# Side-chain replacements in a minibinder against a FlaF family protein

The target is a flagellar FlaF family protein from Haematospirillum.

Target sequence: MSARTLSETCEGEALALFLVSDAISLAEEKGDQALMDAAIEKNLDIWLTVKAHCITGSTIFPQHIRNNLMALADYVSRETALIMQGNGGNRSRSLAAINLQIAEGLLESVRNSEVSNDNALENSEKEMHGTLEDSAVH

Starting binder sequence: MSKERKKELVEEFSKVLEAGDEKALEKLFEENKEEIEEELGVDFSDSEFKPEELRAFVFFFLDYLIYN

Modelled complex:
């Protein structure tokens, strides 16, 4: 899968997370359980897709970030089940907040990828090589 | 949350994350839970994080604090 395709997928996931976070907040404001159920189901679908991409390596993220995203997807899955069983309480607010934090991070990663990952990586390697030599003098 | 307080939280939580001490992480989170809830506008009283989920949440929350 090309780097452009991975960046486009990541951007799409970030935008979807923003939109569904807004839908969750709106459903909570209105006290509309049908709207909440629809928003939370959509949210879970997005997170399961993110998790699948982390498992297969179909993402721009390094392994430690993928591990954290997969753990959050498991949290989202469990909380979604509780909300849909009528045990919502304040669970929807935590899901909306997590979405916003993650979506901001995904968009930041897309911006960095669009600034030419190969050139940025090549420059970082040169700087890291020089930095490593200085550290070795320690 | 003040810039100084954000730096303090980032430093304290980062040490615990690096140590991999799950009980220390839970304790530090519970000690700061109300402040975190106010910053994000959330209430975690009904939520239960498994250790790996709490670590993931804290990891991304620290990233949020650094850039906001």
């Amino acid at each position: 899968m090309s780097a452009r395709t991975l960046s486009e997928t990541c951007e799409g996931e970030a935008l979807a997370l923003f939109l569904v976070s807004d839908a969750i907040s709106l459903a909570e404001e209105k006290g509309d359980q049908a709207l909440m159920d629809a928003a939370i189901e959509k949210n879970l679908d997005i997170w399961l897709t993110v998790k699948a991409h982390c498992i297969t390596g179909s993402t721009i993220f390094p392994q430690h970030i993928r591990n954290n995203l997969m753990a959050l997807a498991d949290y989202v899955s469990r909380e979604t089940a509780l909300i849909m069983q009528g045990n919502g309480g304040n669970r929807s607010r935590s899901l909306a907040a997590i979405n916003l934090q993650i979506a901001e991070g995904l968009l930041e990663s897309v911006r960095n990828s669009e600034v030419s990952n190969d050139n940025a990586l090549e420059n970082s390697e040169k700087e890291m090589h020089g930095t490593l030599e200085d550290s070795a003098v320690h | 949350m003040s810039k100084e307080r954000k730096k303090e939280l980032v430093e304290e939580f980062s040490k615990v994350l690096e140590a991999g001490d799950e009980k220390a992480l839970e304790k530090l989170f519970e000690e700061n839970k109300e402040e975190i809830e106010e910053e994000l506008g959330v209430d975690f009283s009904d939520s239960e994080f498994k250790p790996e989920e709490l670590r993931a949440f804290v990891f991304f929350f620290l990233d949020y604090l650094i850039y906001n």

All structures and effects described here are computed predictions, and none has been checked by experiment.

## Trial 1: E53D

Shortening glutamate to aspartate with E53D, in the binder's third helix, is predicted to be strongly deleterious. In the starting design, E53 lies against the target's A71 and Y75 and forms a salt bridge with its R78. With aspartate, the binder can no longer be placed reliably on the target. The charge is unchanged, so the likely problem is reach: aspartate is one methylene group shorter. The starting design remains the parent, the best design so far, on which the next replacement is made and against which it is judged.

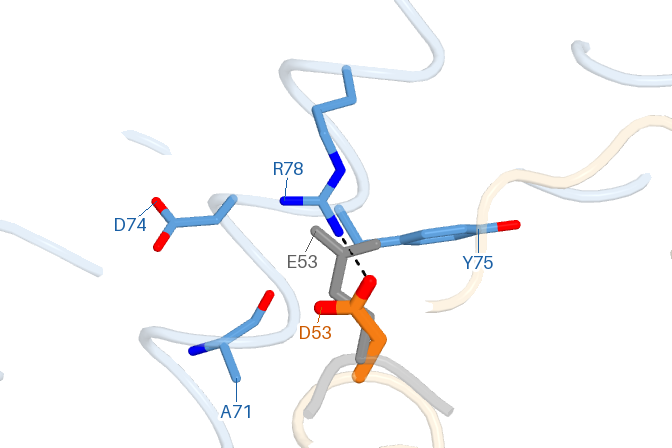
E53D beside target residues A71, D74, Y75 and R78, with the old side chain in gray, the new one in orange and the target's residues in blue. Here and below, any dashes link polar atoms that lie close in one sampled model; the description keeps to bonds found in a majority of the models.

## Trial 2: L40T

L40T, in the binder's second helix, is predicted to be beneficial. Leucine rests against the target's Q101, whereas the smaller, more polar threonine only grazes Q101 and A97. Nearby, the binder's V42 gains contact with the target's I98. Removing bulk may let the adjoining loop settle onto this nonpolar patch. The design with T40 becomes the parent.

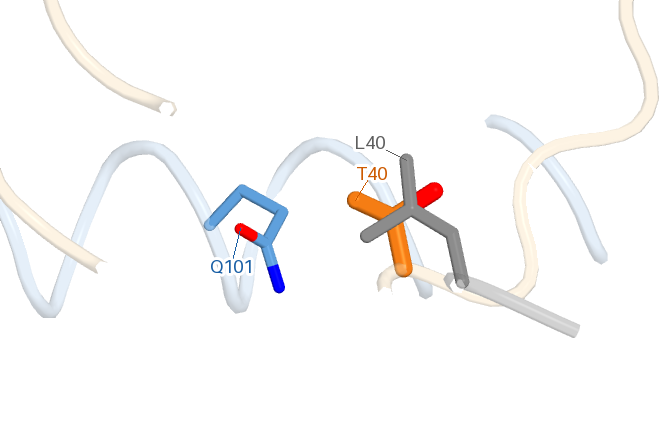
L40T beside the target's Q101.

## Trial 3: F59S

The prediction for F59S, in the binder's third helix, is a beneficial effect. Phenylalanine sits against the target's H64, I65 and N68, while serine keeps only a faint contact with that asparagine. Losing packing does not by itself explain a gain, though the large ring may have kept the rest of the helix from seating well. S59 is carried forward along with T40.

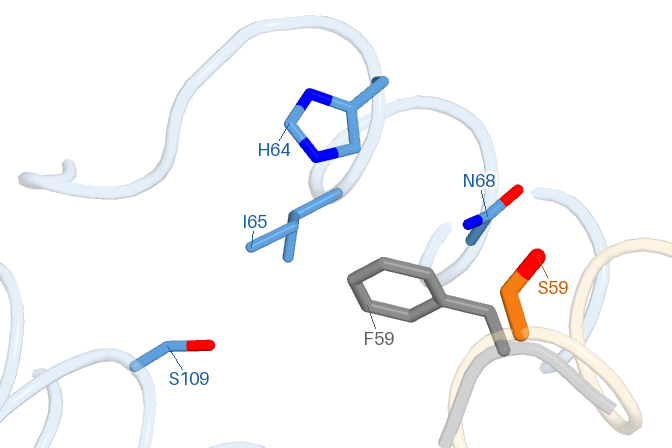
F59S with target residues H64, I65, N68 and S109.

## Trial 4: S47F

S47F, in the loop between the binder's second and third helices, is predicted to be strongly deleterious. Serine nestles against the target's Y75 and hydrogen-bonds to both Y75 and E79. Phenylalanine still touches the tyrosine, but the hydrogen bonds are gone. This spot seems to suit a small hydroxyl-bearing side chain much better than an aromatic ring, and the parent keeps S47.

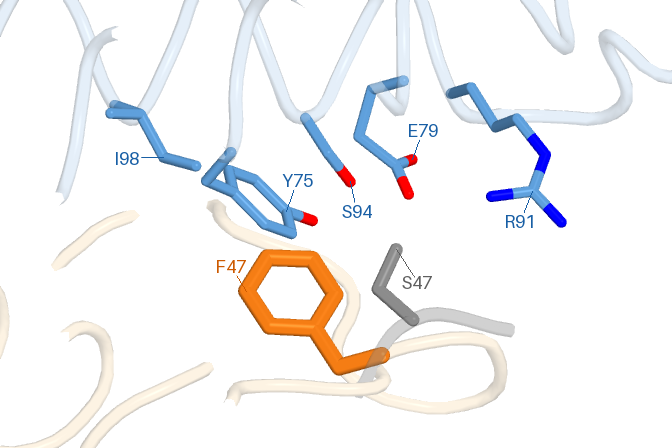
S47F among target residues Y75, E79, R91, S94 and I98.

## Trial 5: D43Y

In the same binder loop, D43Y is predicted to be deleterious. Aspartate touches the target's N90 and hydrogen-bonds to it, and there is also a backbone hydrogen bond with the target's S94. Tyrosine preserves the packing and the backbone bond but loses the bond to N90. Farther away, the binder's Y64 loses contact with the target's Q101. A compact carboxylate is probably the better partner for the asparagine's amide, and D43 stays.

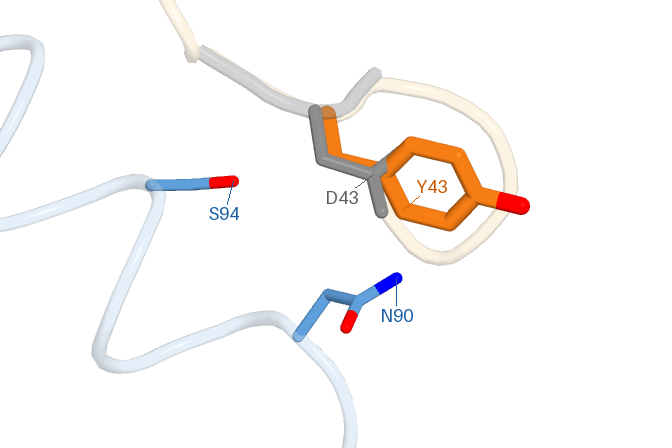
D43Y next to the target's N90 and S94.

## Trial 6: A56V

A strongly deleterious effect is predicted for A56V, in the binder's third helix. Alanine tucks against the target's N68 and L72. The valine variant yields no trustworthy bound arrangement, so its contacts cannot be examined. Valine branches right beside the backbone and may overfill a space where the helices approach closely. The parent is unchanged.

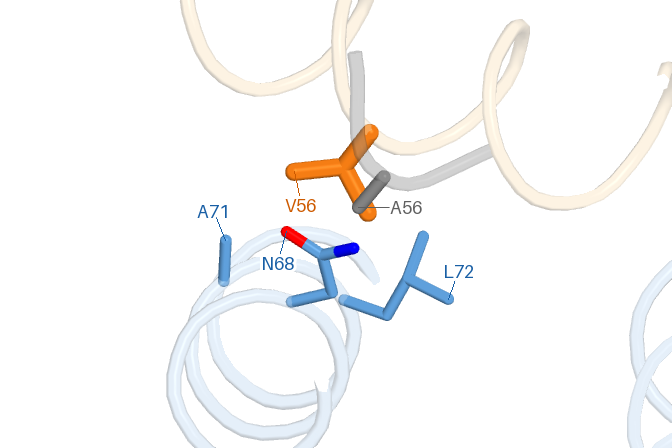
A56V with target residues N68, A71 and L72.

## Trial 7: A56M

A56M puts methionine at the same binder position and is predicted to be strongly deleterious. Alanine's fit against the target's N68 and L72 again gives way to a complex too uncertain to interpret. Methionine is unbranched and flexible, so branching alone cannot account for both results. Added volume is the likelier shared cause, and A56 is retained.

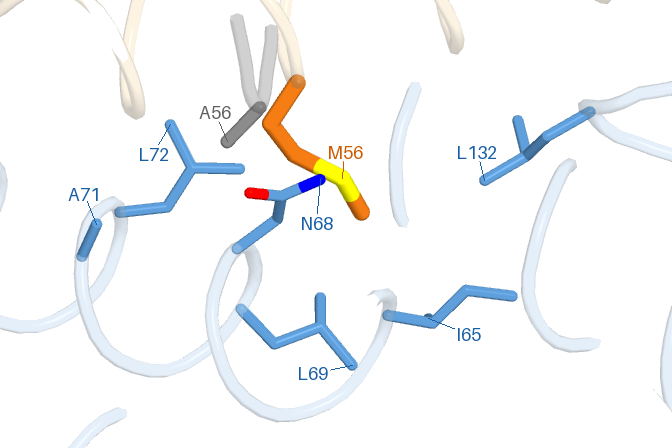
A56M with target residues I65, N68, L69, A71, L72 and L132.

## Trial 8: F61Q

The replacement F61Q, in the binder's third helix, is predicted to be strongly deleterious. Phenylalanine hardly reaches the target's Q101. Glutamine hydrogen-bonds to it, and the binder's T40 gains a backbone hydrogen bond to the same residue. These added contacts do not explain the decline. One possibility is that the ring supports the binder's own fold in a way that a polar amide cannot. The parent keeps F61.

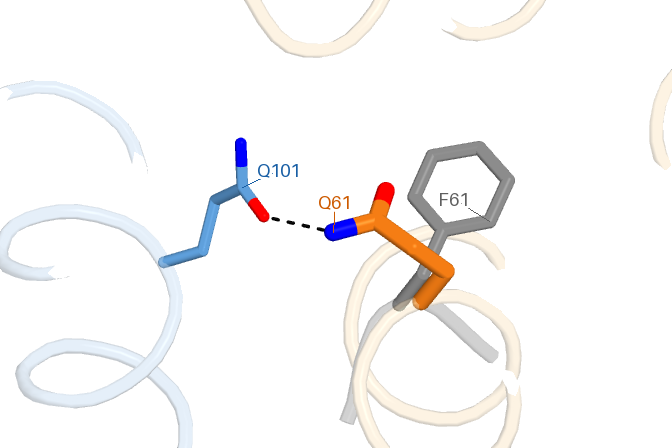
F61Q beside the target's Q101.

## Trial 9: K50Y

K50Y, in the loop leading into the binder's third helix, is predicted to be neutral. Lysine holds a positive charge near the target's R78, which is also positive. Tyrosine removes that pairing and lies against the arginine. This looks helpful on paper, but a flexible lysine surrounded by water may pay little for the repulsion in the first place. With no clear gain, K50 stays.

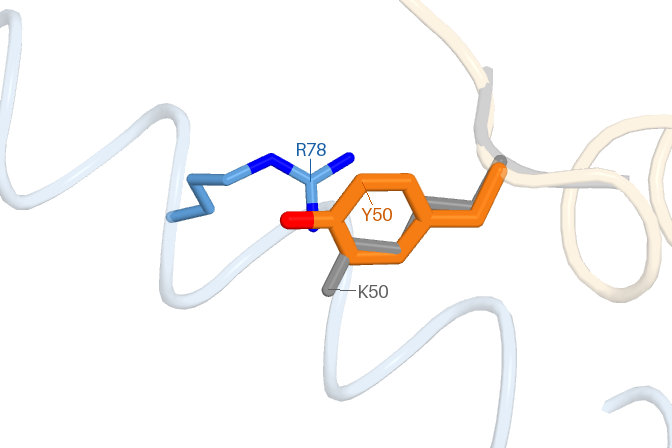
K50Y next to the target's R78.

## Trial 10: D46K

Reversing a charge in the binder's loop with D46K is predicted to make little difference. D46 has a backbone hydrogen bond with the target's R91, while lysine only brushes that arginine. The binder's V42 also loses its contact with the target's S94. Tolerance of opposite charges suggests that this side chain contributes little to the interface. The replacement is not carried forward.

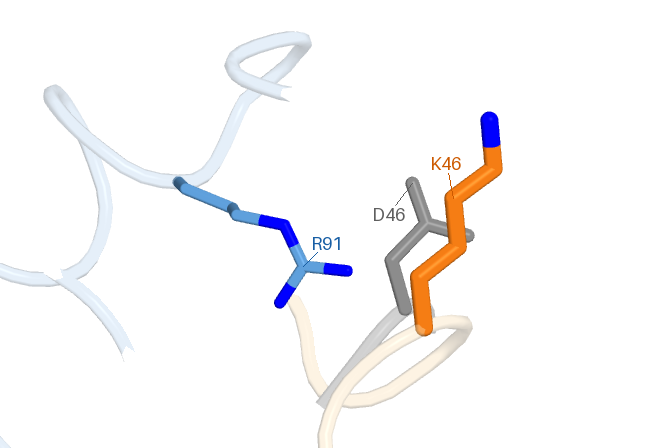
D46K beside the target's R91.

## Trial 11: V42L

V42L, early in the same binder loop, is predicted to be strongly deleterious. Valine and leucine both sit on the target's S94, A97 and I98. The visible difference lies elsewhere, as the binder's F60 loses contact with the target's L106. The longer side chain may act as a wedge, keeping its own partners while shifting the third helix. V42 remains in the parent.

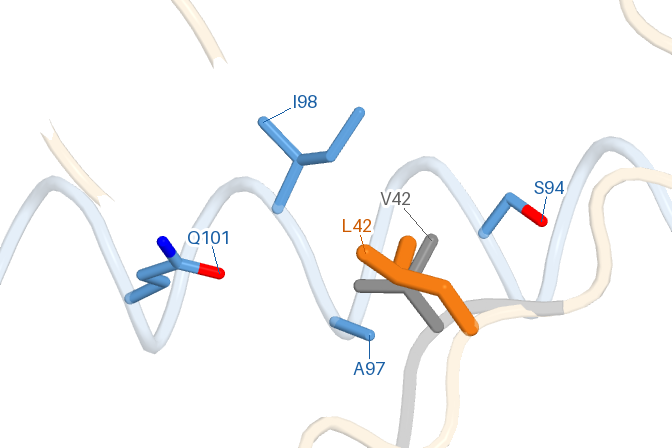
V42L among target residues S94, A97, I98 and Q101.

## Trial 12: V42Q

For V42Q, the predicted effect is deleterious. Glutamine keeps valine's contacts with the target's S94 and A97 but gives up I98. The binder's F60 again parts from the target's L106, and the binder's Y64 from the target's Q101. Leucine and glutamine are both longer than valine, and nonpolar leucine fares worse, so compact shape appears to matter more here than hydrophobicity alone. The parent keeps valine.

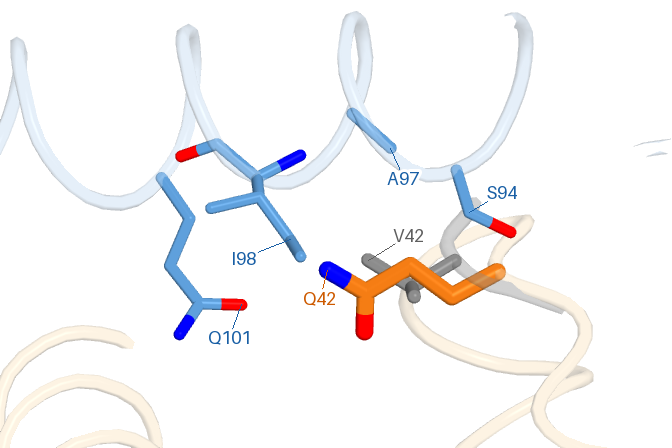
V42Q among target residues S94, A97, I98 and Q101.

## Trial 13: A56S

Adding a hydroxyl group to the binder's third helix with A56S is predicted to be deleterious. Serine maintains alanine's contacts with the target's N68 and L72 and adds a hydrogen bond to that asparagine, but the binder's S47 no longer rests against the target's Y75. The penalty is milder than with valine or methionine, as might be expected for a smaller addition to a tight space. Serine's polarity and weaker preference for helices could also contribute. A56 stays.

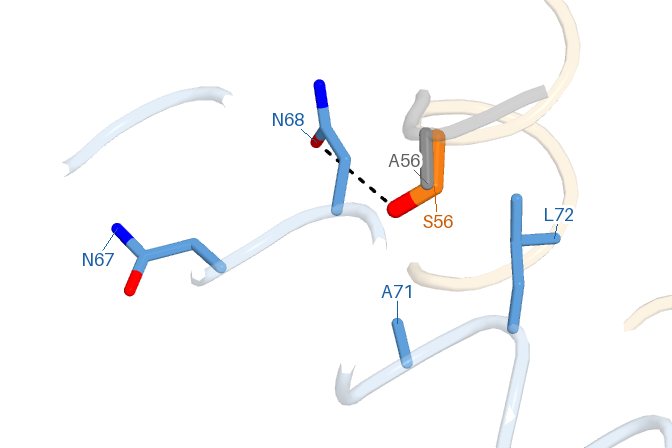
A56S with target residues N67, N68, A71 and L72.

## Trial 14: Y64H

Y64H, toward the end of the binder's third helix, is predicted to be beneficial. Tyrosine leans on the target's Q101, whereas histidine forms a hydrogen bond with the target's E104. Its smaller ring carries an NH group that can donate to a carboxylate, which plausibly suits this polar end of the site. The binder's H64 joins T40 and S59 in the new parent.

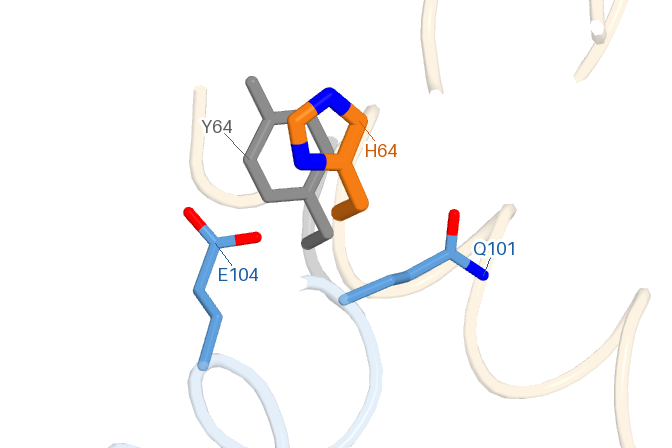
Y64H beside the target's Q101 and E104.

## Trial 15: F57Y

A neutral outcome is predicted for F57Y, in the binder's third helix. Both rings lie against the target's Q101, and tyrosine adds a hydrogen bond to it. Meanwhile, the binder's S47 loses its hydrogen bond to the target's E79, and the binder's E52 loses contact with the target's A71. The gain and the losses may roughly cancel. F57 is retained.

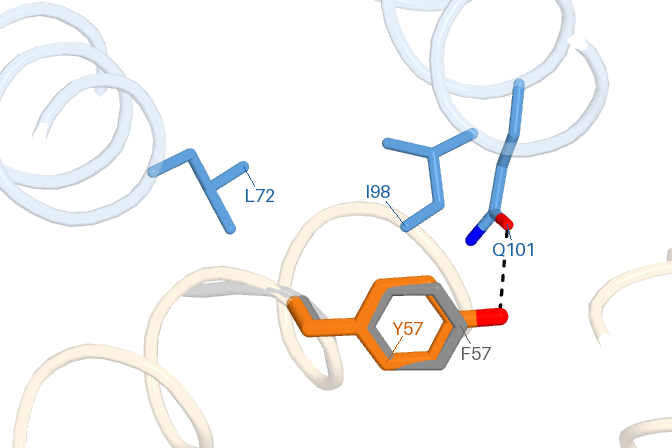
F57Y with target residues L72, I98 and Q101.

## Trial 16: F61N

F61N, in the same binder helix, is predicted to be strongly deleterious. Like phenylalanine, asparagine makes only glancing contact with the target's Q101. The binder's T40 and H64 gain packing against the target's Q101 and E104, respectively, while the binder's own N68 loses a hydrogen bond to E104. These mixed shifts do not readily explain so large a drop. Since glutamine also fares badly here, the likelier cause is the loss of a large nonpolar side chain that helps hold the binder in shape. The parent keeps F61.

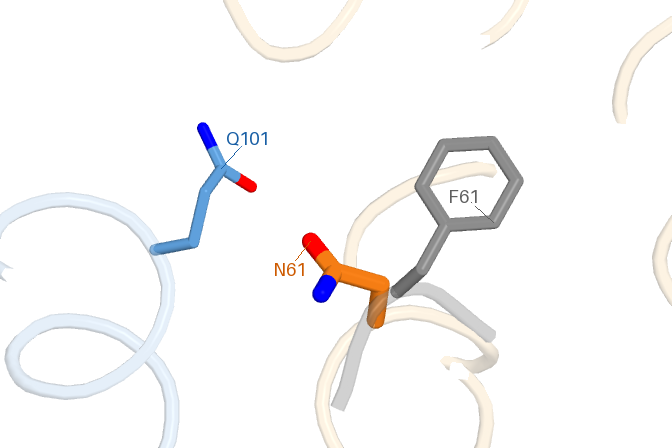
F61N beside the target's Q101.

## The resulting design

The best design overall carries L40T, F59S and Y64H. Together, these replacements are predicted to be strongly beneficial relative to the starting binder, and the modelled interface is a confident one.

Final binder sequence: MSKERKKELVEEFSKVLEAGDEKALEKLFEENKEEIEEETGVDFSDSEFKPEELRAFVSFFLDHLIYN

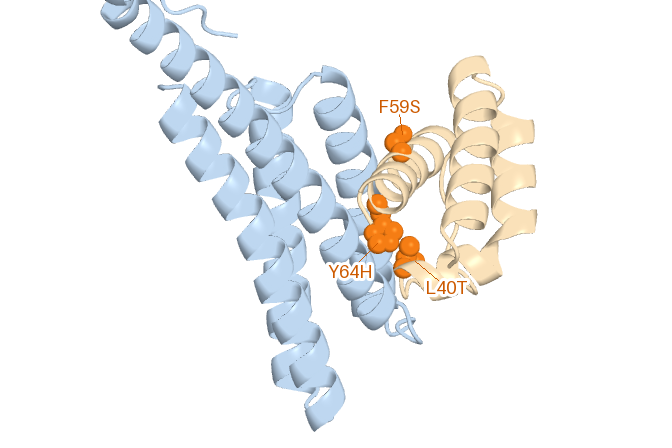
The whole final complex, with the target in pale blue, the binder in pale orange and the side chains changed by L40T, F59S and Y64H as orange spheres.

## What this target wants from a binder

The predictions favor a binder that grips the target with its third helix and the loop before it. On that helix, they favor alanine at position 56, against the target's N68 and L72, and a glutamate at 53, long enough to reach the target's R78. The binder's F60 covers a largely nonpolar patch that includes the target's L69, L72, I102 and L106, and its F49 rests on the target's Y75, although no trial tests either phenylalanine.

In the binder's loop, the preference is for compact side chains: valine at 42 against the target's S94, A97 and I98, aspartate at 43 to hydrogen-bond with its N90, and serine at 47 to do so with its Y75 and E79. Around these, the predictions favor smaller, more polar residues at binder positions 40, 59 and 64, with histidine at 64 bonding to the target's E104. Binder positions 46, 50 and 57 each tolerate the one replacement tried.

The predictions argue against enlarging the binder's V42 or A56, shortening E53, putting aromatic rings in place of D43 or S47, or exchanging F61 for a polar amide, even though that ring scarcely meets the target. They also caution against choosing a replacement just for a new hydrogen bond: A56S and F61Q each add one, and both are predicted to do harm.